Q: The target is the DNA primase/polymerase bifunctional N-terminal domain-containing protein from Streptomyces.

Target sequence: MVGLEWMPPPGTVWAVEAGEYWDAVRVDRSLGLLALKELGDSAGPVIQDPWGKILYFLVPPGSTRDWDVEHTVPCGPSHYVGVPPLEAEEHSLHWVIPPGRGRGCTRPADLRRELLCVIRPRAVVPGGPTGTRAHEGGSLERAH

Starting minibinder sequence: MEITIVSKNKKATEEQLLDASKYKSESDLIEAAGKLAKKHGKGKAEVDETEDGDFVLSIQVYIR

The two are predicted to dock like this:
């Protein structure tokens, strides 16, 4: 309950630069909700933008430097995240999981694992193109 | 819909109109507002909804 320097007062949304208090991972809501379900009690604070159908997972500061999960946007320094007040209504930007209550940020490795599972759920289709044999070698393959 | 940036600090007032209809989400609009605030100094940007359903963006700026 201690006042967070980055939490807006009631009735206000702040644009907060990521990198100091937390980083964030932005992902389409349909994928983010699936990952959130798998994270369960391990999920940290989550912001939803219902108009954009976007979720933001708050992660520890610096966690997005090497982030390479496709279909997500890593938000570190120079990125701004809208932070809603705790009482925000669901028609606009709001908390799905608010900060506090003993919750820390989502662990980057857990988030990455669950996002990759929902983005590539069953691996390649049997008998279809396998797509994993890039003859050029991985220029972006930090998926492990 | 237009968003006007108003300094809440000294008397640094910079009006930068963001056409909210150009954004596909509240998040994209807020990202643009944050970058605009940084362009004029380190600070926070606040977005408030008016009674007419418009949005007013307020930014703390420090003029150099």
């Amino acid at each position: 309950m201690v006042g967070l320097e980055w939490m807006p007062p009631p009735g206000t949304v702040w644009a907060v630069e990521a990198g100091e208090y937390w980083d964030a991972v932005r992902v389409d809501r349909s994928l983010g909700l699936l990952a959130l379900k798998e994270l369960g009690d391990s999920a940290g604070p989550v912001i939803q933008d219902p108009w954009g159908k976007i979720l933001y997972f708050l992660v520890p500061p610096g966690s997005t430097r090497d982030w390479d999960v496709e279909h997500t946007v890593p938000c570190g320094p120079s990125h701004y995240v809208g932070v809603p007040p705790l009482e925000a209504e669901e028609h606009s930007l709001h908390w799905v999981i608010p900060p506090g209550r003993g919750r820390g940020c989502t662990r980057p490795a857990d988030l990455r694992r669950e996002l990759l599972c929902v983005i590539r759920p069953r691996a390649v289709v049997p008998g279809g193109p396998t797509g994993t044999r890039a003859h050029e070698g991985g220029s972006l393959e930090r998926a492990h | 819909m237009e968003i006007t940036i108003v300094s809440k600090n000294k008397k640094a007032t910079e009006e930068q109109l963001l056409d909210a209809s150009k954004y596909k989400s509240e998040s994209d609009l807020i990202e643009a507002a944050g970058k605009l605030a940084k362009k004029h100094g380190k600070g926070k940007a606040e977005v408030d909804e008016t009674e007419d359903g418009d949005f007013v963006l307020s930014i703390q700026v420090y003029i150099r």

A: Every structure and effect described here is computed, not measured.

Q: The first step changes binder Gly34 to Tyr. This glycine, in helix 1, grazes target Ala15 and Tyr80. What happens?

A: The substitution is computed to be unfavorable, and the binder no longer has a reliable placement. Glycine probably lets the helix lie close to the target, leaving no room for a ring.

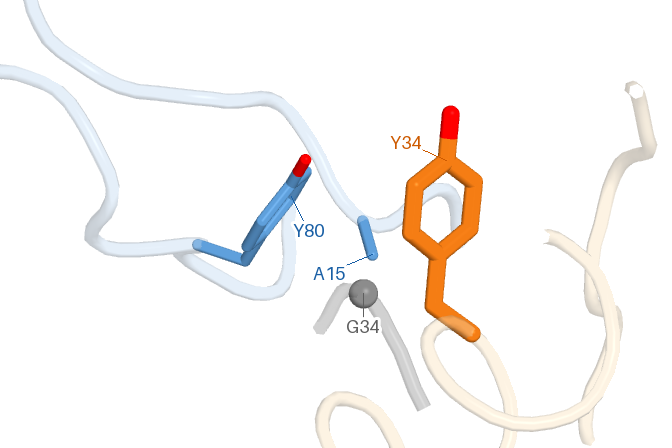
Gly34 to Tyr near target Ala15 and Tyr80, with the old side chain gray, the new one orange and target residues blue. Each close-up shows one of several predicted models, with close polar atoms joined by dashes; the description keeps to bonds found in a majority of the models.

Q: What about binder Gly34 to Lys together with Lys35 to Glu? Lys35 rests against target Tyr80.

A: The predicted effect is negative, and the binding geometry is uncertain. Crowding at 34 could again be responsible, but the charge reversal at 35 may contribute.

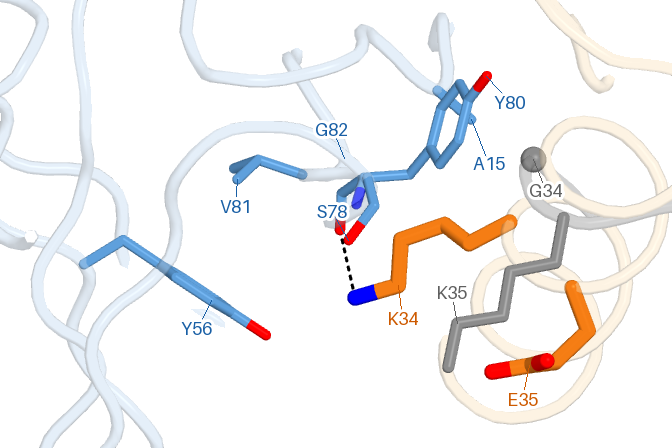
Gly34 to Lys and Lys35 to Glu, with target Ala15, Tyr56 and Tyr80.

Q: In binder strand 3, Asp48 lightly touches target Gly11 and Thr12. How does Asp48 to Ser fare?

A: It is predicted to be tolerated, without a gain, so the starting design remains the current lead. Serine just brushes Gly11. The carboxylate seems to contribute little in this design.

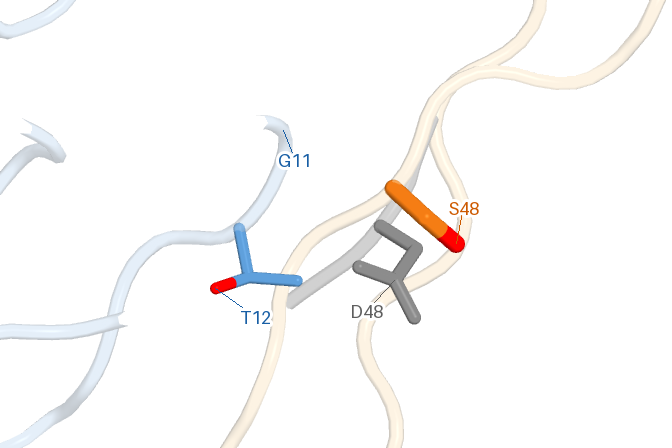
Asp48 to Ser beside target Gly11 and Thr12.

Q: Binder Glu26, in helix 1, hydrogen-bonds through its backbone to target Asp49, whose negative charge lies near its own. It also bonds to the backbone of target Leu93. What does Glu26 to Thr do?

A: Predicted affinity is essentially unchanged. Threonine keeps the backbone bond to Asp49 and sheds both the charge repulsion and the Leu93 bond, changes that may cancel out.

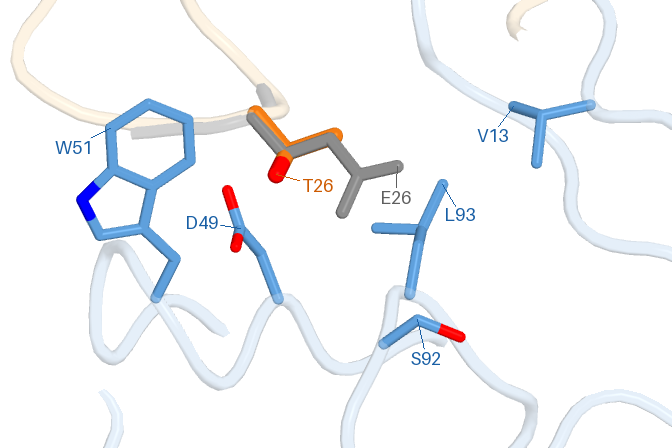
Glu26 to Thr with target Asp49, Trp51 and Leu93.

Q: And Glu26 to Met, starting from those same contacts?

A: This is also computed to be neutral. Methionine makes only glancing contact with Asp49, which suggests that the bonds at this position are dispensable here.

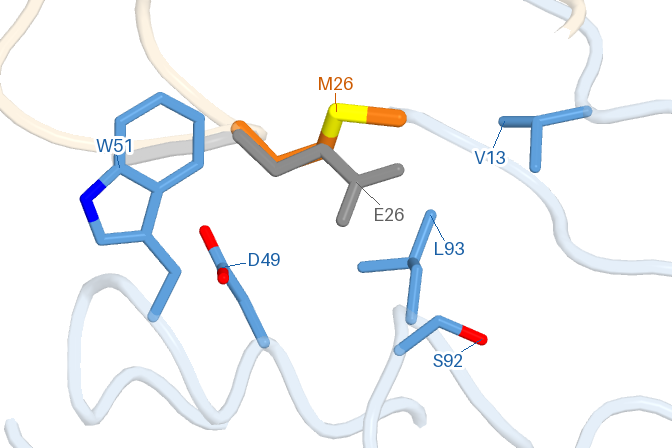
Glu26 to Met with target Asp49, Trp51 and Leu93.

Q: The next step combines binder Glu26 to Pro with Gly34 to Lys, at the positions by target Asp49 and Ala15, respectively. What is the result?

A: The pair is predicted to be damaging, and no dependable arrangement emerges. Proline lacks the backbone hydrogen that bonds to Asp49, but methionine manages without that bond, so a bulky residue at 34 is the likelier cause.

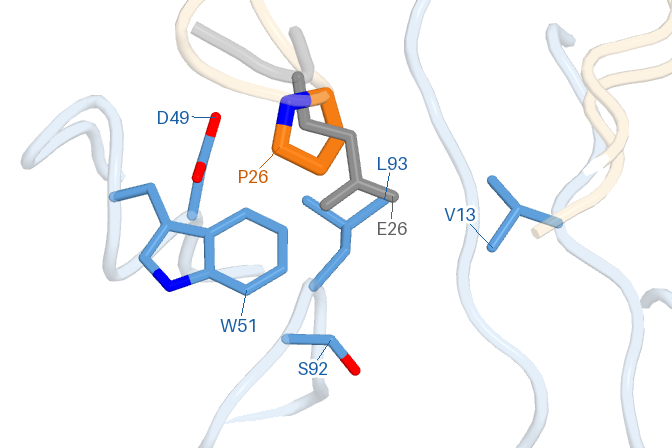
Glu26 to Pro with target Val13, Asp49 and Leu93.

Q: How about binder Glu26 to Asp with Val47 to Leu? Glu26 bonds to target Asp49 and Leu93, and Val47 pairs backbone to backbone with target Val13.

A: The predicted effect is negligible, and neither is kept. Asp26 loses the Leu93 bond but retains the backbone bond and the repulsion with Asp49. Leu47 preserves the pairing and adds side-chain contact with Val13, while binder Asp48 gains a hydrogen bond to target Thr12. Strand pairing uses main-chain atoms, which may explain the tolerance.

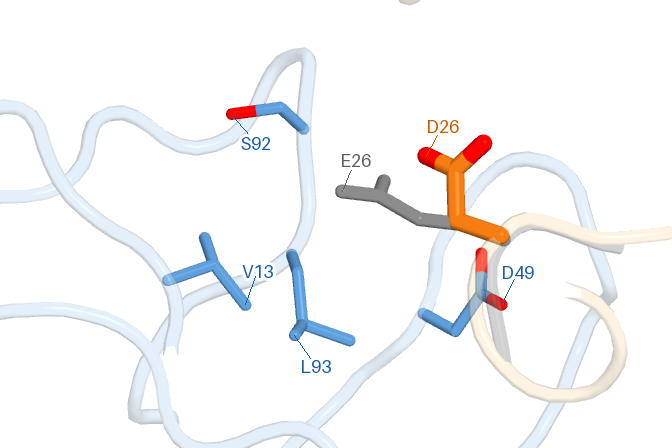
Glu26 to Asp with target Val13, Asp49 and Leu93.

Q: Binder Lys35 lies against target Tyr80. What comes of Lys35 to Val?

A: Predicted affinity stays about level. Valine also leans on the ring, so a hydrocarbon surface appears sufficient, without the positive charge.

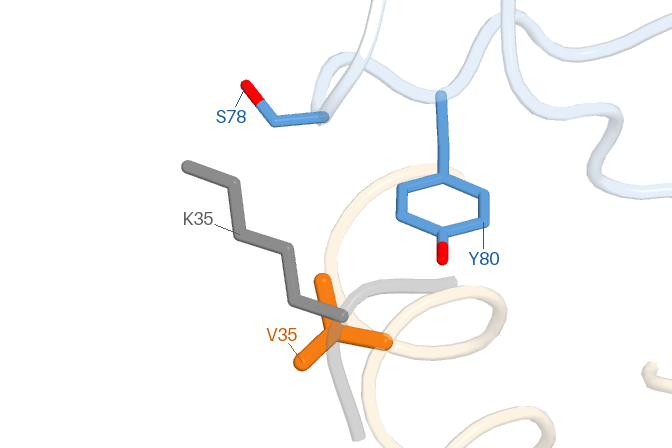
Lys35 to Val near target Ser78 and Tyr80.

Q: Take binder Glu31 to Trp with Lys38 to Tyr. Glu31 contacts target His79 and Tyr80 and bonds to the Tyr80 backbone. Lys38 touches Tyr80 and forms a salt bridge with target Glu17. How do they fare?

A: Predicted affinity decreases, and the binder's position becomes uncertain. Tyrosine cannot form the salt bridge, and two large rings may crowd Tyr80. Either substitution could be responsible.

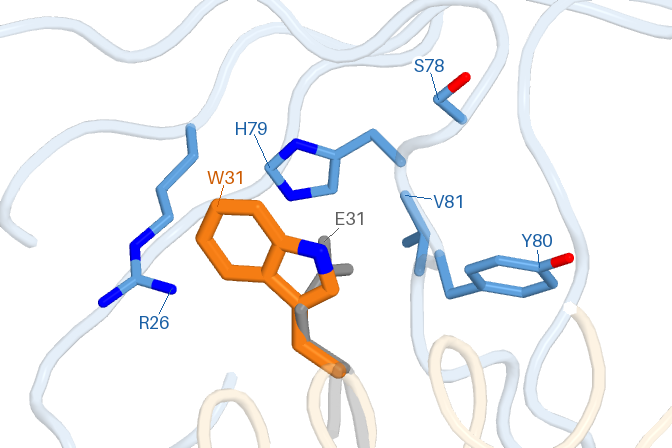
Glu31 to Trp with target His79, Tyr80 and Val81.

Q: Binder Gln60 and Tyr62, in strand 4, have no consistent contact with the target. What about Gln60 to Thr with Tyr62 to Pro?

A: Together they are computed to be favorable, and this design becomes the current lead. Neither new residue makes steady contact, so the contacts do not explain the gain. An effect on the binder's own fold is possible.

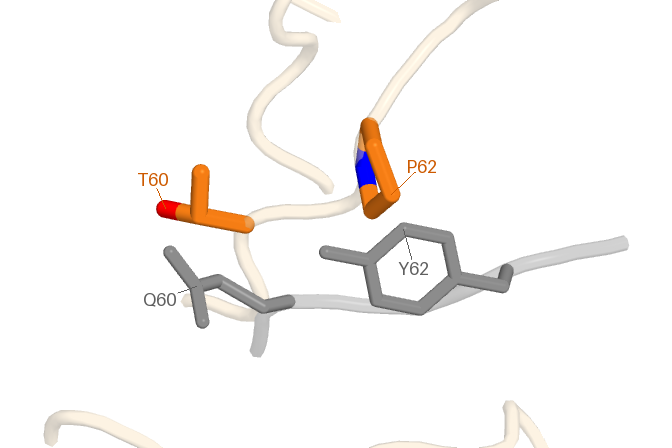
Gln60 to Thr and Tyr62 to Pro, with no target residue close enough to draw.

Q: Next come binder Ser7 to Asn and Glu31 to Asp. Ser7, in strand 1, has no stable target contact, and in the current lead Glu31 only skims target His79 and Tyr80. What follows?

A: Predicted affinity increases, and both are carried forward. Asp31 hydrogen-bonds to the Tyr80 backbone, while Asn7 stays out of contact. Binder Glu26 and Lys44 lose their bonds to the backbones of target Leu93 and Glu5, respectively. The shorter acid may fit the gap better, though its effect is not isolated.

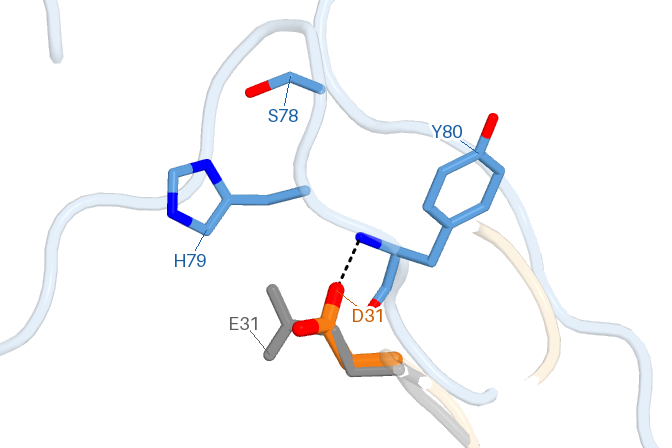
Glu31 to Asp with target Ser78, His79 and Tyr80.

Q: What of binder Glu26 to Lys with Asp48 to Leu? Glu26 keeps its backbone bond to target Asp49. Asp48 now sits against target Thr12 and hydrogen-bonds to it and to the Val13 backbone.

A: The predicted effect is strongly negative. Lys26 forms no salt bridge and only grazes target Asp49 and Leu93, while Leu48 touches Thr12 without either hydrogen bond. Binder Ser27 also loses a bond to target Tyr56, and binder Phe55 leaves target Trp51. Binder Lys44 regains its Glu5 bond and Glu46 touches Thr12. Since 26 accepts varied residues, lost polar contacts at 48 are a plausible but unproven cause.

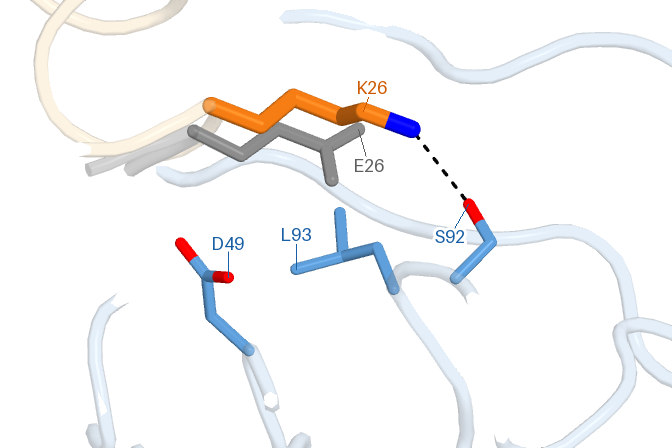
Glu26 to Lys with target Asp49, Ser92 and Leu93.

Q: Binder Ser27 bonds to target Asp49 through both backbone and side chain, and it lies against and bonds to target Tyr56. Binder Lys35 rests on target Tyr80. What do Ser27 to Asp and Lys35 to Glu do?

A: They are predicted to be severely damaging, leaving no trustworthy model of the complex. Aspartate would replace a hydrogen-bond donor with a negative charge beside Asp49. Glu35 may share the blame, since both designs containing it fare worse.

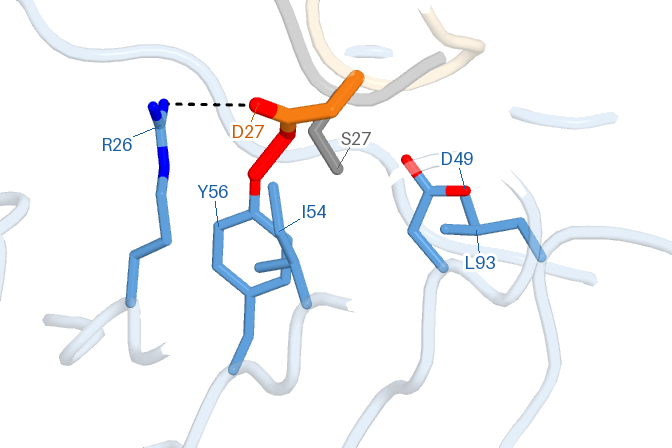
Ser27 to Asp with target Arg26, Asp49 and Tyr56.

Q: Binder Glu14, in strand 2, has no lasting contact with the target. What is predicted for Glu14 to Val?

A: It is predicted to be advantageous and joins the current lead. Valine makes no steady contact either, so the interface offers no explanation. Its branched side chain suits strands and might stabilize the binder's sheet.

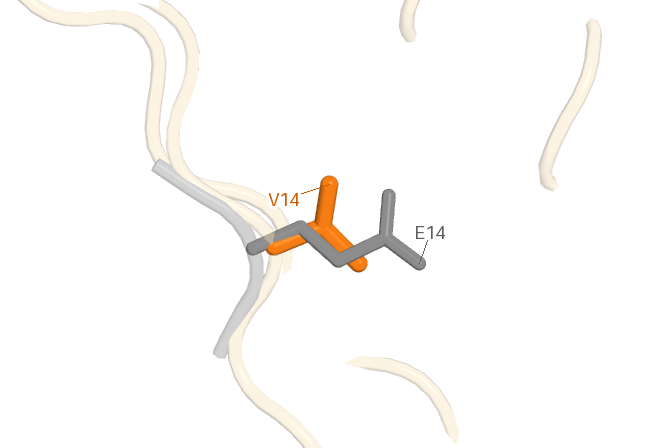
Glu14 to Val, with no target residue within drawing range.

Q: Binder Ala20, in a loop, touches target Trp51, and binder Glu46, in strand 3, lies on target Trp14. How about Ala20 to Lys with Glu46 to Pro?

A: Predicted affinity increases greatly, and both enter the current lead. Each new residue contacts the same tryptophan as before. Binder Lys42 gains a backbone bond to target Tyr80, while binder Lys35 moves off that residue. Lysine's long chain can lie along an aromatic ring, and proline may offer Trp14 a nonpolar face while stiffening the strand. Their shares cannot be separated.

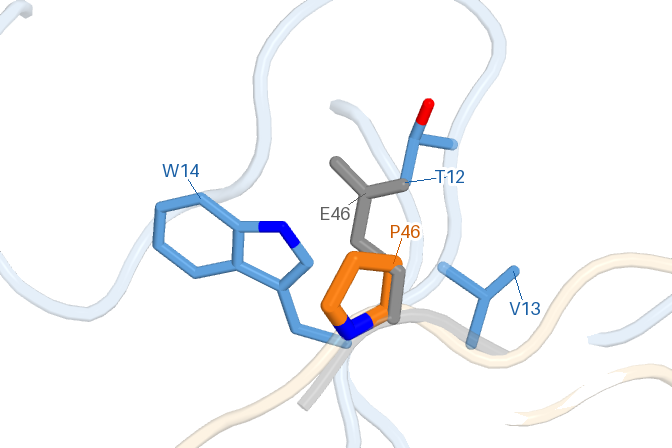
Glu46 to Pro with target Thr12, Val13 and Trp14.

Q: Binder Leu18, in strand 2, makes no regular contact with the target. What does Leu18 to Ile do?

A: The computed effect is neutral, and the current lead stands. Isoleucine likewise stays out of contact, although binder Lys44 loses its bond to the target Glu5 backbone. Such a conservative exchange probably disturbs little.

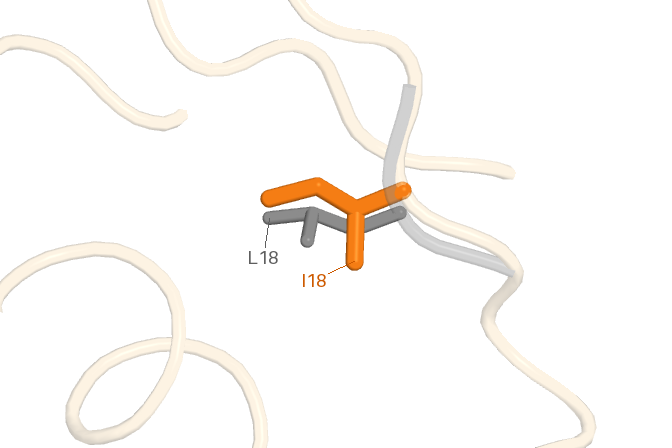
Leu18 to Ile, with no target residue near enough to show.

Q: Which design is best overall?

A: The one carrying Ser7 to Asn, Glu14 to Val, Ala20 to Lys, Glu31 to Asp, Glu46 to Pro, Gln60 to Thr and Tyr62 to Pro. Its interface is modelled with confidence, and its predicted affinity is far above that of the starting design.

Final sequence: MEITIVNKNKKATVEQLLDKSKYKSESDLIDAAGKLAKKHGKGKAPVDETEDGDFVLSITVPIR

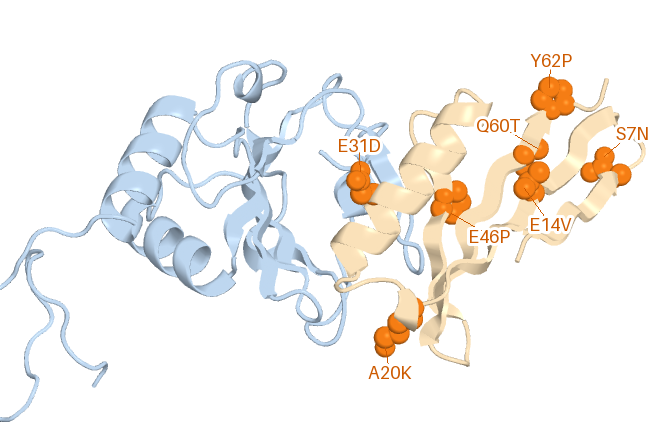
The whole final complex, with the target pale blue, the binder pale orange and side chains that differ from the start as orange spheres.

Q: What does this target want from a binder?

A: The predictions favor an extended stretch paired with the target's strand, with the backbones of binder Gly43, Ala45 and Val47 bonding to target Glu17, Ala15 and Val13. Alongside, binder Lys44 and Pro46 cover target Trp14, and position 48 appears to suit a small polar residue.

On helix 1, they favor a small hydrogen-bond donor, Ser27, facing target Asp49 and Tyr56, and a nonpolar Ile30 against target Ala15 and Gly82. Binder Asp31 bonds to the target Tyr80 backbone, while binder Asp28 and Lys38 supply opposite charges to target Arg26 and Glu17. In the preceding loop, binder Lys20 and the Lys24 backbone engage target Trp51. Several of these roles rest on modelled contacts alone.

Binder positions 26 and 35 allow some variety, and strand residues outside the interface can improve predicted affinity. The predictions argue most clearly against bulk at Gly34. From paired substitutions only, they also caution against acids at 27 and 35, large rings at 31 and 38, proline at 26, and lysine at 26 combined with leucine at 48.